# Designing an antibody Fv against General stress protein CsbD

The target is General stress protein CsbD from Bacteriovorax sp.

Target sequence: MSTEQHHVSWESVKNKIMHKWKKFEDSDIESMKEDLGMLSEKLQSLYSYPKSKADQEMKEFRTTLEEKPKHH

Starting Fv, numbered sequentially along each chain: VH: QVQLEQSGAEVKKPGSSVKVSCKASGPDSDVGPLSWVRQAPGQGLEWMGRIFTLSGRTNYAQKFQGRVTFTADKSTATSYMELRSLKSEDTAVYYCARGVNPIYPGIMDVWGLGTTVTVSS VL: DIVMTQSPLSLPVIPGEPASISCRSSQSLLDSYGYTELDWYLQKPGQSPQLLIYLASKRFSGVPDRFSGSGSGTDFTLTISRVEAEDVGVYYCLQTFDKEAWTFGGGTKLEIK

Co-folded model of the target and the binder:
């Protein structure tokens, strides 16, 4: 039996990005709609993160988006 | 819930051009790139390139560089692939495909049904 | 371009038996984020391709647990633990590491004996 699928909308992803990182403008968010990997590049340019930190932040962010909501 | 509807089959003569359409519908149907993939009879899949439908930016596979043009019309949610200077070897089914998952928008998890293009004299 | 080599070209199987399909790339597909940019697709007879596995090992939503992907670097395997009749078709690997030149493997046709 297949388990129930977790659906992630762009609006949900966009809202989480904007909540976590306040420096992004609408054009930065638009580029991430085409390719979420742009988050790492924007973190490097706007937050002055080293590439390794920016890549880790992006990977961790993707992981949080993949998780099903947890019950508390 | 995202669907890609492609235009109908075409029969073309060598040296002519073909323009195949791909209309997207459904939520998040504009996320990520749209790829064009073809398949000649009895052969494997061949990636032709992609268009980022929001910006219009394109990448064309080297084999098709100079012969193919991708365009997108955001007002109609329709993308187009034009292949010029057709040869009999261009006889194939042409697919459009894209991702609907904003986490990994480059994966091709939605495909059109394909458009058969036959090039014969 | 990155060359993708699949083997075998044809794979006859008996239902209920395992199947294993190999894909090799001409260079590493491990990107700077730590993702392995390798996807697997199935094209059933008369149908459009469908996604099975992405990033070498992640099952796409709704894909049965009998499908698994493994490997890293240049050597990748798709495994079907117990082949069913509906699994017939042609399996393709795709590298997405080179963002300007995605390339498919040549395909592996899975058939019922």
């Amino acid at each position: 039996m297949s388990t129930e699928q977790h659906h992630v909308s762009w609006e949900s992803v966009k809202n989480k990005i904007m909540h976590k990182w306040k420096k992004f403008e609408d054009s930065d968010i638009e580029s991430m709609k085409e390719d979420l990997g742009m988050l790492s590049e924007k973190l490097q340019s706007l937050y002055s993160y080293p590439k390794s930190k920016a890549d880790q932040e992006m990977k961790e962010f993707r992981t949080t988006l993949e998780e099903k909501p947890k019950h508390h | 819930q995202v669907q890609l509807e492609q235009s109908g089959a075409e029969v073309k003569k060598p040296g002519s051009s073909v323009k195949v359409s791909c209309k997207a519908s459904g939520p998040d149907s504009d996320v990520g790139p749209l790829s064009w993939v073809r398949q000649a009879p009895g052969q494997g899949l061949e990636w032709m390139g992609r268009i980022f439908t929001l910006s219009g930016r394109t990448n064309y596979a080297q084999k098709f560089q100079g012969r193919v043009t991708f365009t997108a019309d955001k007002s109609t949610a329709t993308s187009y692939m034009e292949l010029r200077s057709l040869k009999s070897e261009d006889t194939a089914v042409y697919y459009c495909a894209r991702g609907v998952n904003p986490i990994y928008p480059g994966i091709m998890d939605v495909w059109g049904l394909g458009t058969t293009v036959t090039v014969s004299s | 371009d990155i060359v993708m080599t699949q083997s075998p070209l044809s794979l006859p199987v008996i239902p209920g038996e395992p199947a294993s399909i190999s894909c090799r790339s001409s260079q590493s597909l491990l990107d700077s984020y730590g993702y392995t940019e390798l996807d697997w697709y199935l094209q059933k007879p008369g149908q459009s391709p469908q996604l099975l596995i992405y990033l070498a090992s992640k099952r796409f939503s709704g894909v049965p647990d009998r499908f698994s992907g493994s490997g890293s670097g240049t050597d990748f395997t798709l495994t079907i633990s117990r082949v069913e009749a509906e699994d017939v078709g042609v399996y393709y690997c795709l590298q997405t590491f080179d963002k300007e030149a995605w390339t498919f493997g040549g395909g592996t046709k899975l058939e019922i004996k």

All structures and binding outcomes described here are computed predictions, not measurements.

1. What happens when VH D28F and VH P102I are made together? VH D28 lies against target W10 and hydrogen-bonds to its backbone, while VH P102 touches target V8, W10 and V13. Predicted binding is far weaker, so the starting design remains the parent sequence. The variant cannot be placed reliably on the target, which leaves no new contacts to read. Losing the hydrogen bond or crowding this patch could each be responsible.

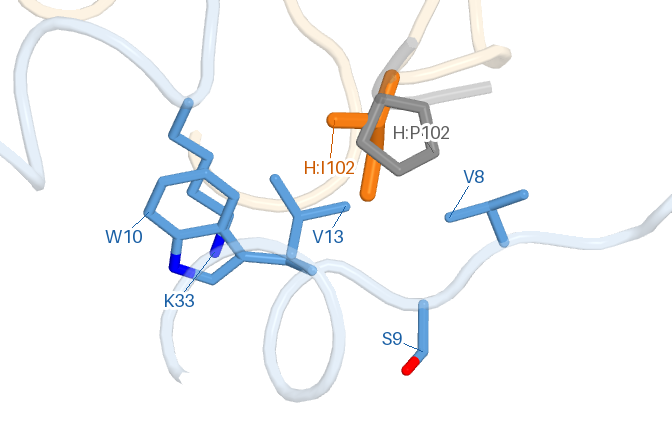
VH P102I is shown near target V8, W10 and V13, with the old side chain in gray, the new one in orange and target residues in blue. Each close-up shows one of several predicted models, with close polar atoms joined by dashes; the discussion ignores those that don't recur across predictions.

2. VH N101, in CDR-H3, has no lasting contact with the target, so what does VH N101Y do? It is predicted to diminish binding and is dropped. The tyrosine reaches target V8 and V13, but VH P102 loses target V8 and W10, and the backbone hydrogen bond between VH G32 and target K33 disappears. The ring seems to compete for a surface that its neighbor already covers.

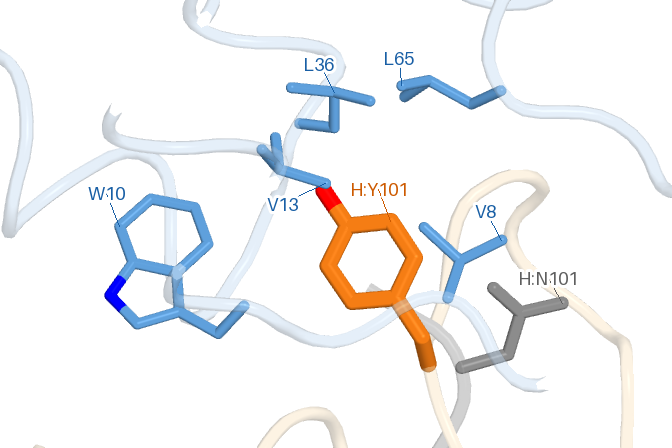
VH N101Y is shown with target V8, W10, V13, L36 and L65.

3. How much does VL S61G matter, given that this CDR-L2 serine touches and hydrogen-bonds to target Q5? Predicted affinity is essentially unchanged, and the parent sequence stays. Glycine only grazes target Q5. The original bond is probably worth little, as is common when water can satisfy the same polar groups.

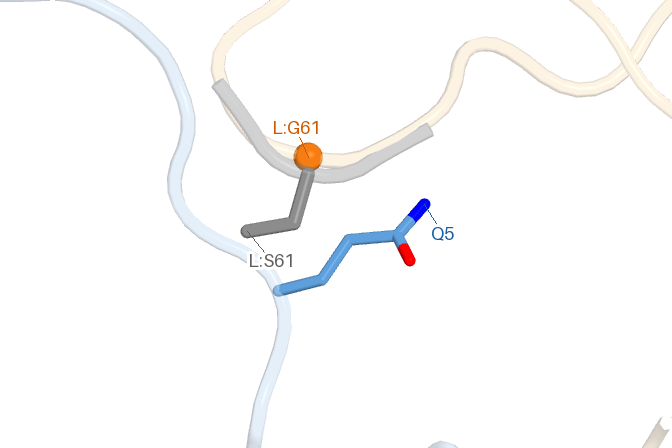
VL S61G is shown beside target Q5.

4. What follows from VH G106F and VL F60A, at two positions that make no consistent contact with the target? The variant is predicted to bind better and becomes the parent sequence. VH F106 now rests against target D35, while VL A60 stays out of contact. The added packing may contribute, but so may a change in how either loop sits, and the two mutations cannot be judged separately.

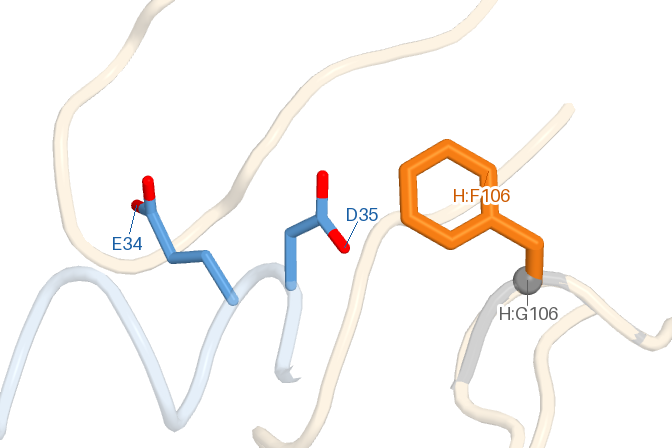
VH G106F is shown with target E34 and D35.

5. VH F52 lies against target E34, and VL Y35 against target R62. How do VH F52L and VL Y35F fare? Predicted affinity falls sharply, and neither is kept. VH L52 still touches target E34, but VL F35 now meets target K59 instead of R62, and VH R57 loses a salt bridge to target E34. Although both mutations look conservative, the lost VH ring or VL hydroxyl may help position the surrounding side chains.

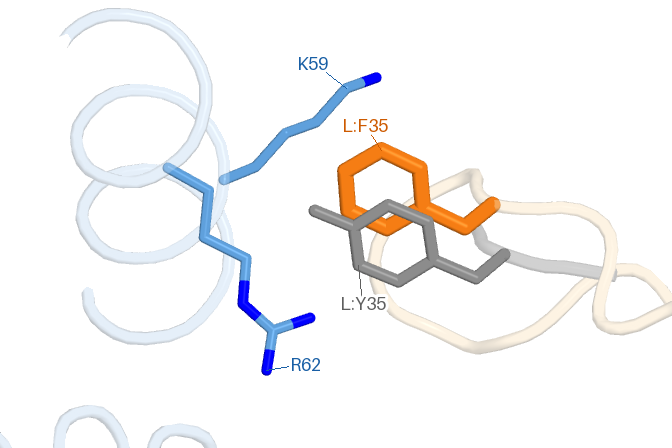
VL Y35F is shown with target K59 and R62.

6. What about VH D30Y with VL S61A, where the aspartate forms a salt bridge with target K33 and the serine touches target Q5? The pair is expected to hurt badly and is set aside. VH Y30 lies along target K33 and hydrogen-bonds to its backbone, while VL A61 hardly reaches target Q5. VH D28 also loses target W10, and VH V31 loses target K33. Since glycine was tolerated at VL 61, the likelier cause is a CDR-H1 loop unsettled by losing its charge pair.

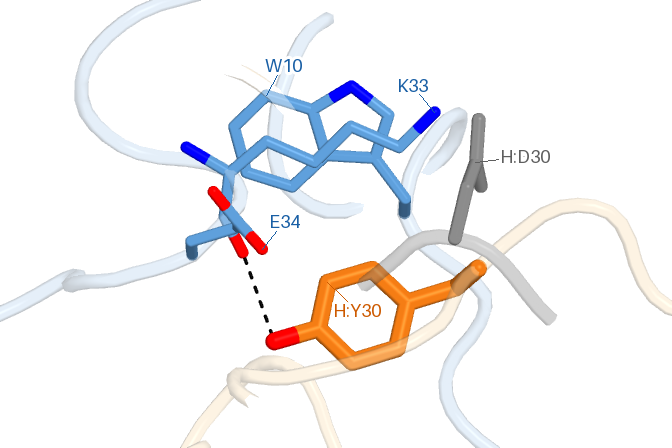
VH D30Y is shown with target W10, K33 and E34.

7. VH V31 touches target K33, and VH L54 lies across target E30, K33 and E34. What do VH V31I and VH L54D bring? Predicted binding is weaker, so the parent sequence is retained. VH I31 keeps target K33 and adds W10, while VH P105 gains target D35 and VL Y35 gains target K59. However, VH D54 puts a negative charge beside target E34, and that repulsion, with the loss of leucine packing, plausibly outweighs the gains.

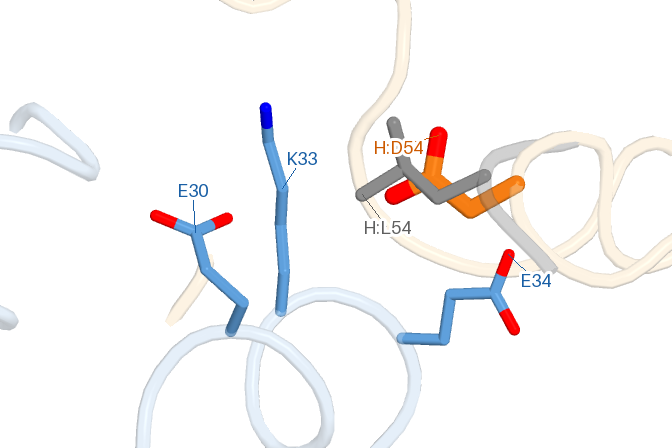
VH L54D is shown with target E30, K33 and E34.

8. What does VH D28M do alone, replacing an aspartate that touches target S9 and W10 and hydrogen-bonds to the W10 backbone? It is predicted to diminish binding greatly and is not carried forward. Methionine finds no stable partner, and VH D30, V31 and G32 all lose their interactions with target K33. New contacts elsewhere, including a salt bridge from VH R57 to target D35, do not compensate. The aspartate appears to hold CDR-H1 in place against the target.

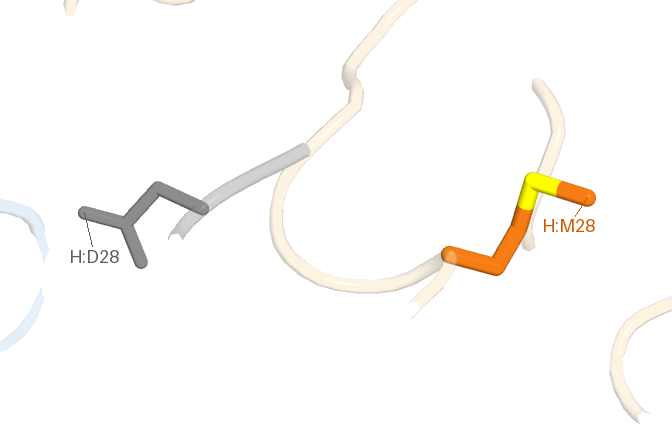
VH D28M is shown with the old binder laid onto the new pose and no target residue close enough to be drawn.

9. VH L54 covers target E30, K33 and E34, whereas VL G34 only brushes target K59. Where do VH L54Q and VL G34D lead? Predicted affinity falls, and both are dropped. VL D34 makes a salt bridge with target K59, but VH Q54 keeps only target E34, and VH R57 loses its bridge to that glutamate. As in variant 7, a polar residue may be a poor substitute for leucine against the carbon stems of these charged side chains, though neither variant isolates the effect.

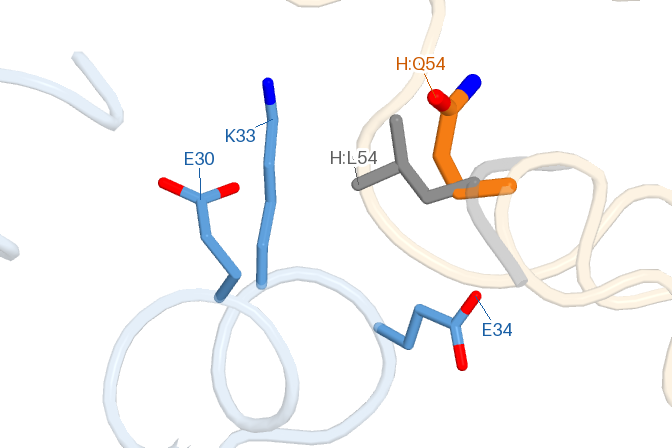
VH L54Q is shown with target E30, K33 and E34.

10. Neither VH D109 nor VL F97 is in regular contact with the target, so what comes of VH D109E and VL F97V? Together they are predicted to boost binding, and both enter the parent sequence. VH E109 touches and hydrogen-bonds to target H7, while VL V97 remains out of contact. VH N101 also meets target H7, and target Q5 gains packing from VH V100 and a hydrogen bond from the VH V2 backbone. Glutamate's extra reach may help engage the target's N-terminal loop, although the VL mutation could contribute indirectly.

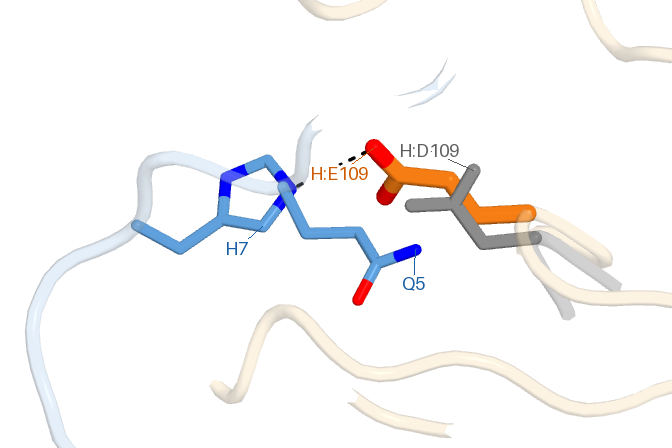
VH D109E is shown with target Q5 and H7.

11. VH P102 sits against target V8, W10 and V13, while VH Y104 lies on target R62 and E66 and hydrogen-bonds to the latter. What is the effect of VH P102F with VH Y104R? The variant is predicted to bind far worse and is discarded. No dependable pose emerges, so contacts cannot explain the result. Phenylalanine may be too bulky or may release a bend that proline holds, and arginine could be repelled by target R62.

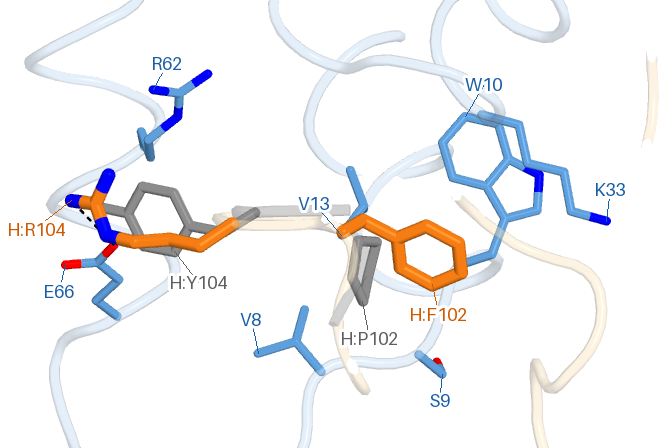
VH P102F and VH Y104R are shown with target V8, W10, V13, R62 and E66.

12. How does the interface respond to VH I103V and VH Y104L? The isoleucine touches target V8, R62, L65 and E66, with its backbone hydrogen-bonded to R62, and the tyrosine touches target R62 and bonds to E66. Predicted binding is much weaker, leaving the parent sequence as it is. VH V103 loses target V8 and the backbone bond, VH L104 scarcely meets target E66, and some contacts with target Q5 and H7 go too. The smaller side chains probably fail to span the space between the target's helix and its N-terminal loop.

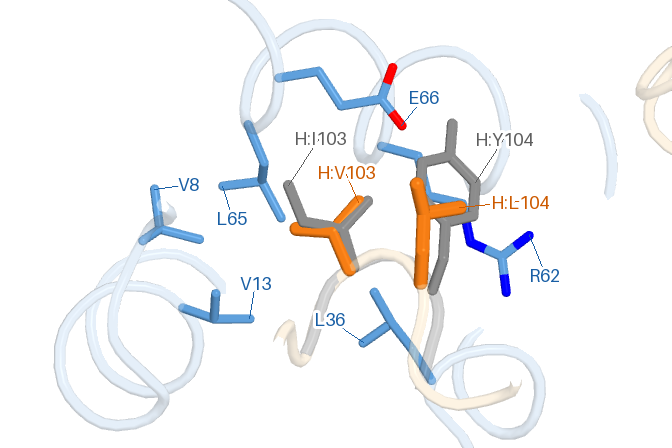
VH I103V and VH Y104L are shown with target V8, R62, L65 and E66.

13. VH S55 hydrogen-bonds to target E34 through both backbone and side chain, and VH P105 skims target K33 through L36. What do VH S55L and VH P105S change? They are expected to hurt and are not kept. VH L55 retains the backbone bond but trades the side-chain bond for packing on target E34, which VH S105 only grazes. The cost could come from the missing hydroxyl at VH 55 or from a looser CDR-H3 without this proline.

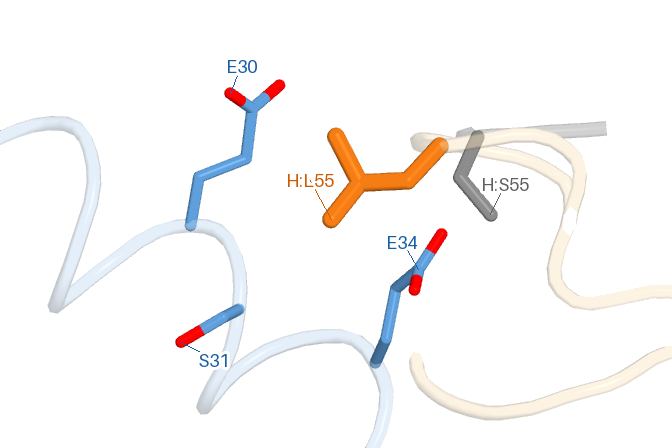
VH S55L is shown with target E30, S31 and E34.

14. What of VH D28T with VL S61N, when the aspartate touches target W10 and bonds to its backbone, and the serine now only brushes target S2, E4, Q5 and H6? Predicted affinity falls steeply, and the parent sequence stands. VH T28 holds no lasting contact, and VL N61 stays at the margin, near target Q5, H6 and H7. The VH T53 and L54 backbones gain bonds to target E34, while VH V2 loses its bond to target Q5. Variants 3 and 8 point to the missing aspartate as the likelier cause.

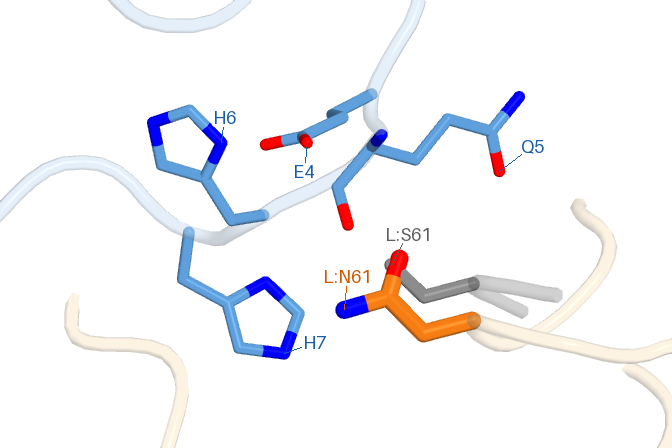
VL S61N is shown with target E4, Q5, H6 and H7.

15. VH F106 rests against target D35, so what happens with VH F106H? Predicted affinity rises, and this variant becomes the parent sequence. The histidine has no persistent target contact of its own, but VH D28 picks up target S9, and VL Y33 touches target G37 and hydrogen-bonds to its backbone. Packing on target D35 is evidently dispensable. A smaller, more polar ring may let the other loops settle closer, though the contacts do not show how.

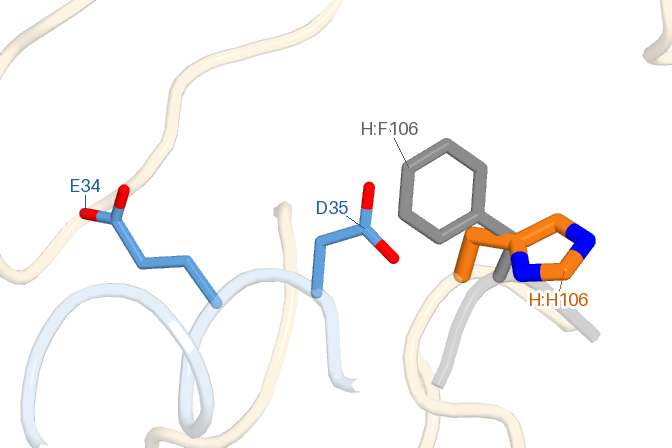
VH F106H is shown with target E34 and D35.

16. What does VH Y104M do by itself, replacing the tyrosine that lies on target R62 and E66 and hydrogen-bonds to E66? It is predicted to bind far worse, so tyrosine stays. Methionine makes only glancing contact with both residues, and the pose shifts. VH R57 switches its salt bridge from target E34 to D35, VH D28 loses target S9, and VH N101 loses target H7. Along with variants 11 and 12, this suggests that the site needs tyrosine's flat ring, its hydroxyl or both.

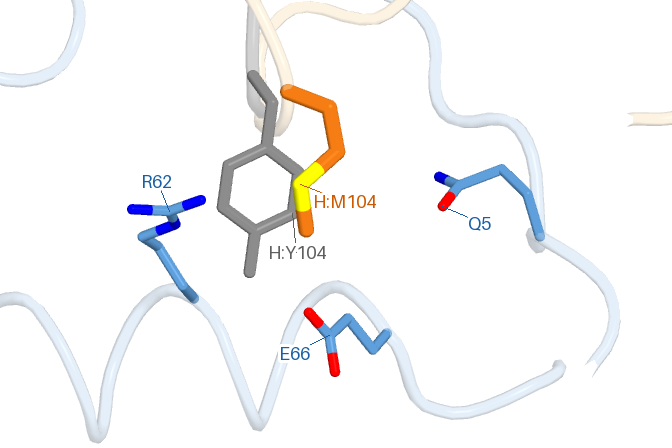
VH Y104M is shown with target Q5, R62 and E66.

17. How does VH D28R fare, reversing the charge of the residue that touches target S9 and W10 and bonds to the W10 backbone? Predicted binding is far weaker, and the mutation is dropped. Arginine instead touches target H7 and hydrogen-bonds to the backbone of H7 and V8. VH V31 loses target K33, VL Y33 loses its bond to target G37, and VH R57 again moves from target E34 to D35. Like the other replacements here, arginine probably cannot reproduce the fit of a short carboxylate against the target W10 backbone.

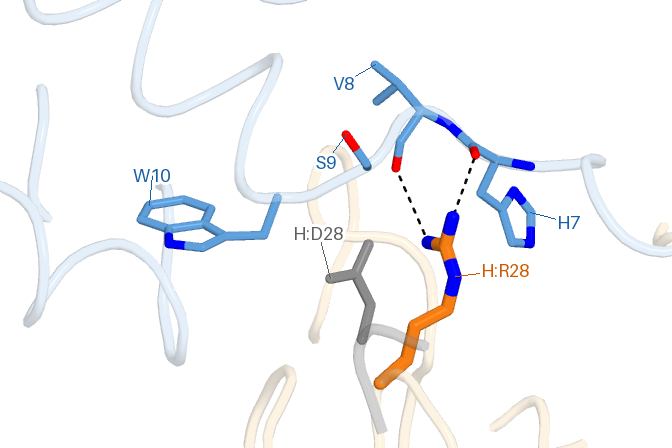
VH D28R is shown with target H7, V8, S9 and W10.

The best design overall is variant 15, which is predicted to bind far better than the start and has a confidently modelled interface. It carries VH G106H, VH D109E, VL F60A and VL F97V.

Final sequence: VH: QVQLEQSGAEVKKPGSSVKVSCKASGPDSDVGPLSWVRQAPGQGLEWMGRIFTLSGRTNYAQKFQGRVTFTADKSTATSYMELRSLKSEDTAVYYCARGVNPIYPHIMEVWGLGTTVTVSS VL: DIVMTQSPLSLPVIPGEPASISCRSSQSLLDSYGYTELDWYLQKPGQSPQLLIYLASKRASGVPDRFSGSGSGTDFTLTISRVEAEDVGVYYCLQTVDKEAWTFGGGTKLEIK

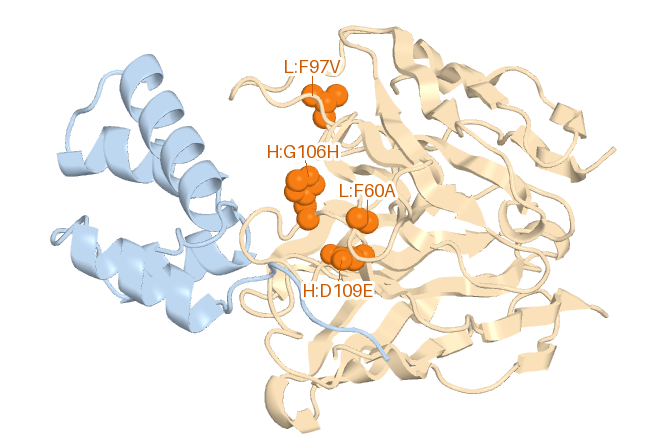
The whole final complex is shown with the target in pale blue, the binder in pale orange and the side chains that differ from the start as orange spheres.

What, then, does this target want from a binder? In CDR-H1, the predictions favor short acidic side chains, with VH D28 at the backbone of target W10 and VH D30 paired with target K33. Around target E34, they favor aromatic VH F52, nonpolar VH L54, the hydroxyl of VH S55 and the positive charge of VH R57. In CDR-H3, they favor compact VH P102 on target V8, W10 and V13, followed by hydrophobic VH I103 and the ring and hydroxyl of VH Y104 along target R62 and E66. The tyrosines VL Y33 and Y35 cover the helical surface around target M58, and VL K58 pairs with target E66. The evidence is clearest for VH D28 and Y104, which are each mutated alone, while the rest relies on paired mutations or modelled contacts.

The predicted gains come from positions that start out of contact, notably a histidine at VH 106 and, as part of a pair, a glutamate at VH 109 that reaches target H7. The predictions argue against replacing the established anchors, placing a negative charge beside target E34, or adding a bulky ring at VH 101 that wins contacts at its neighbor's expense.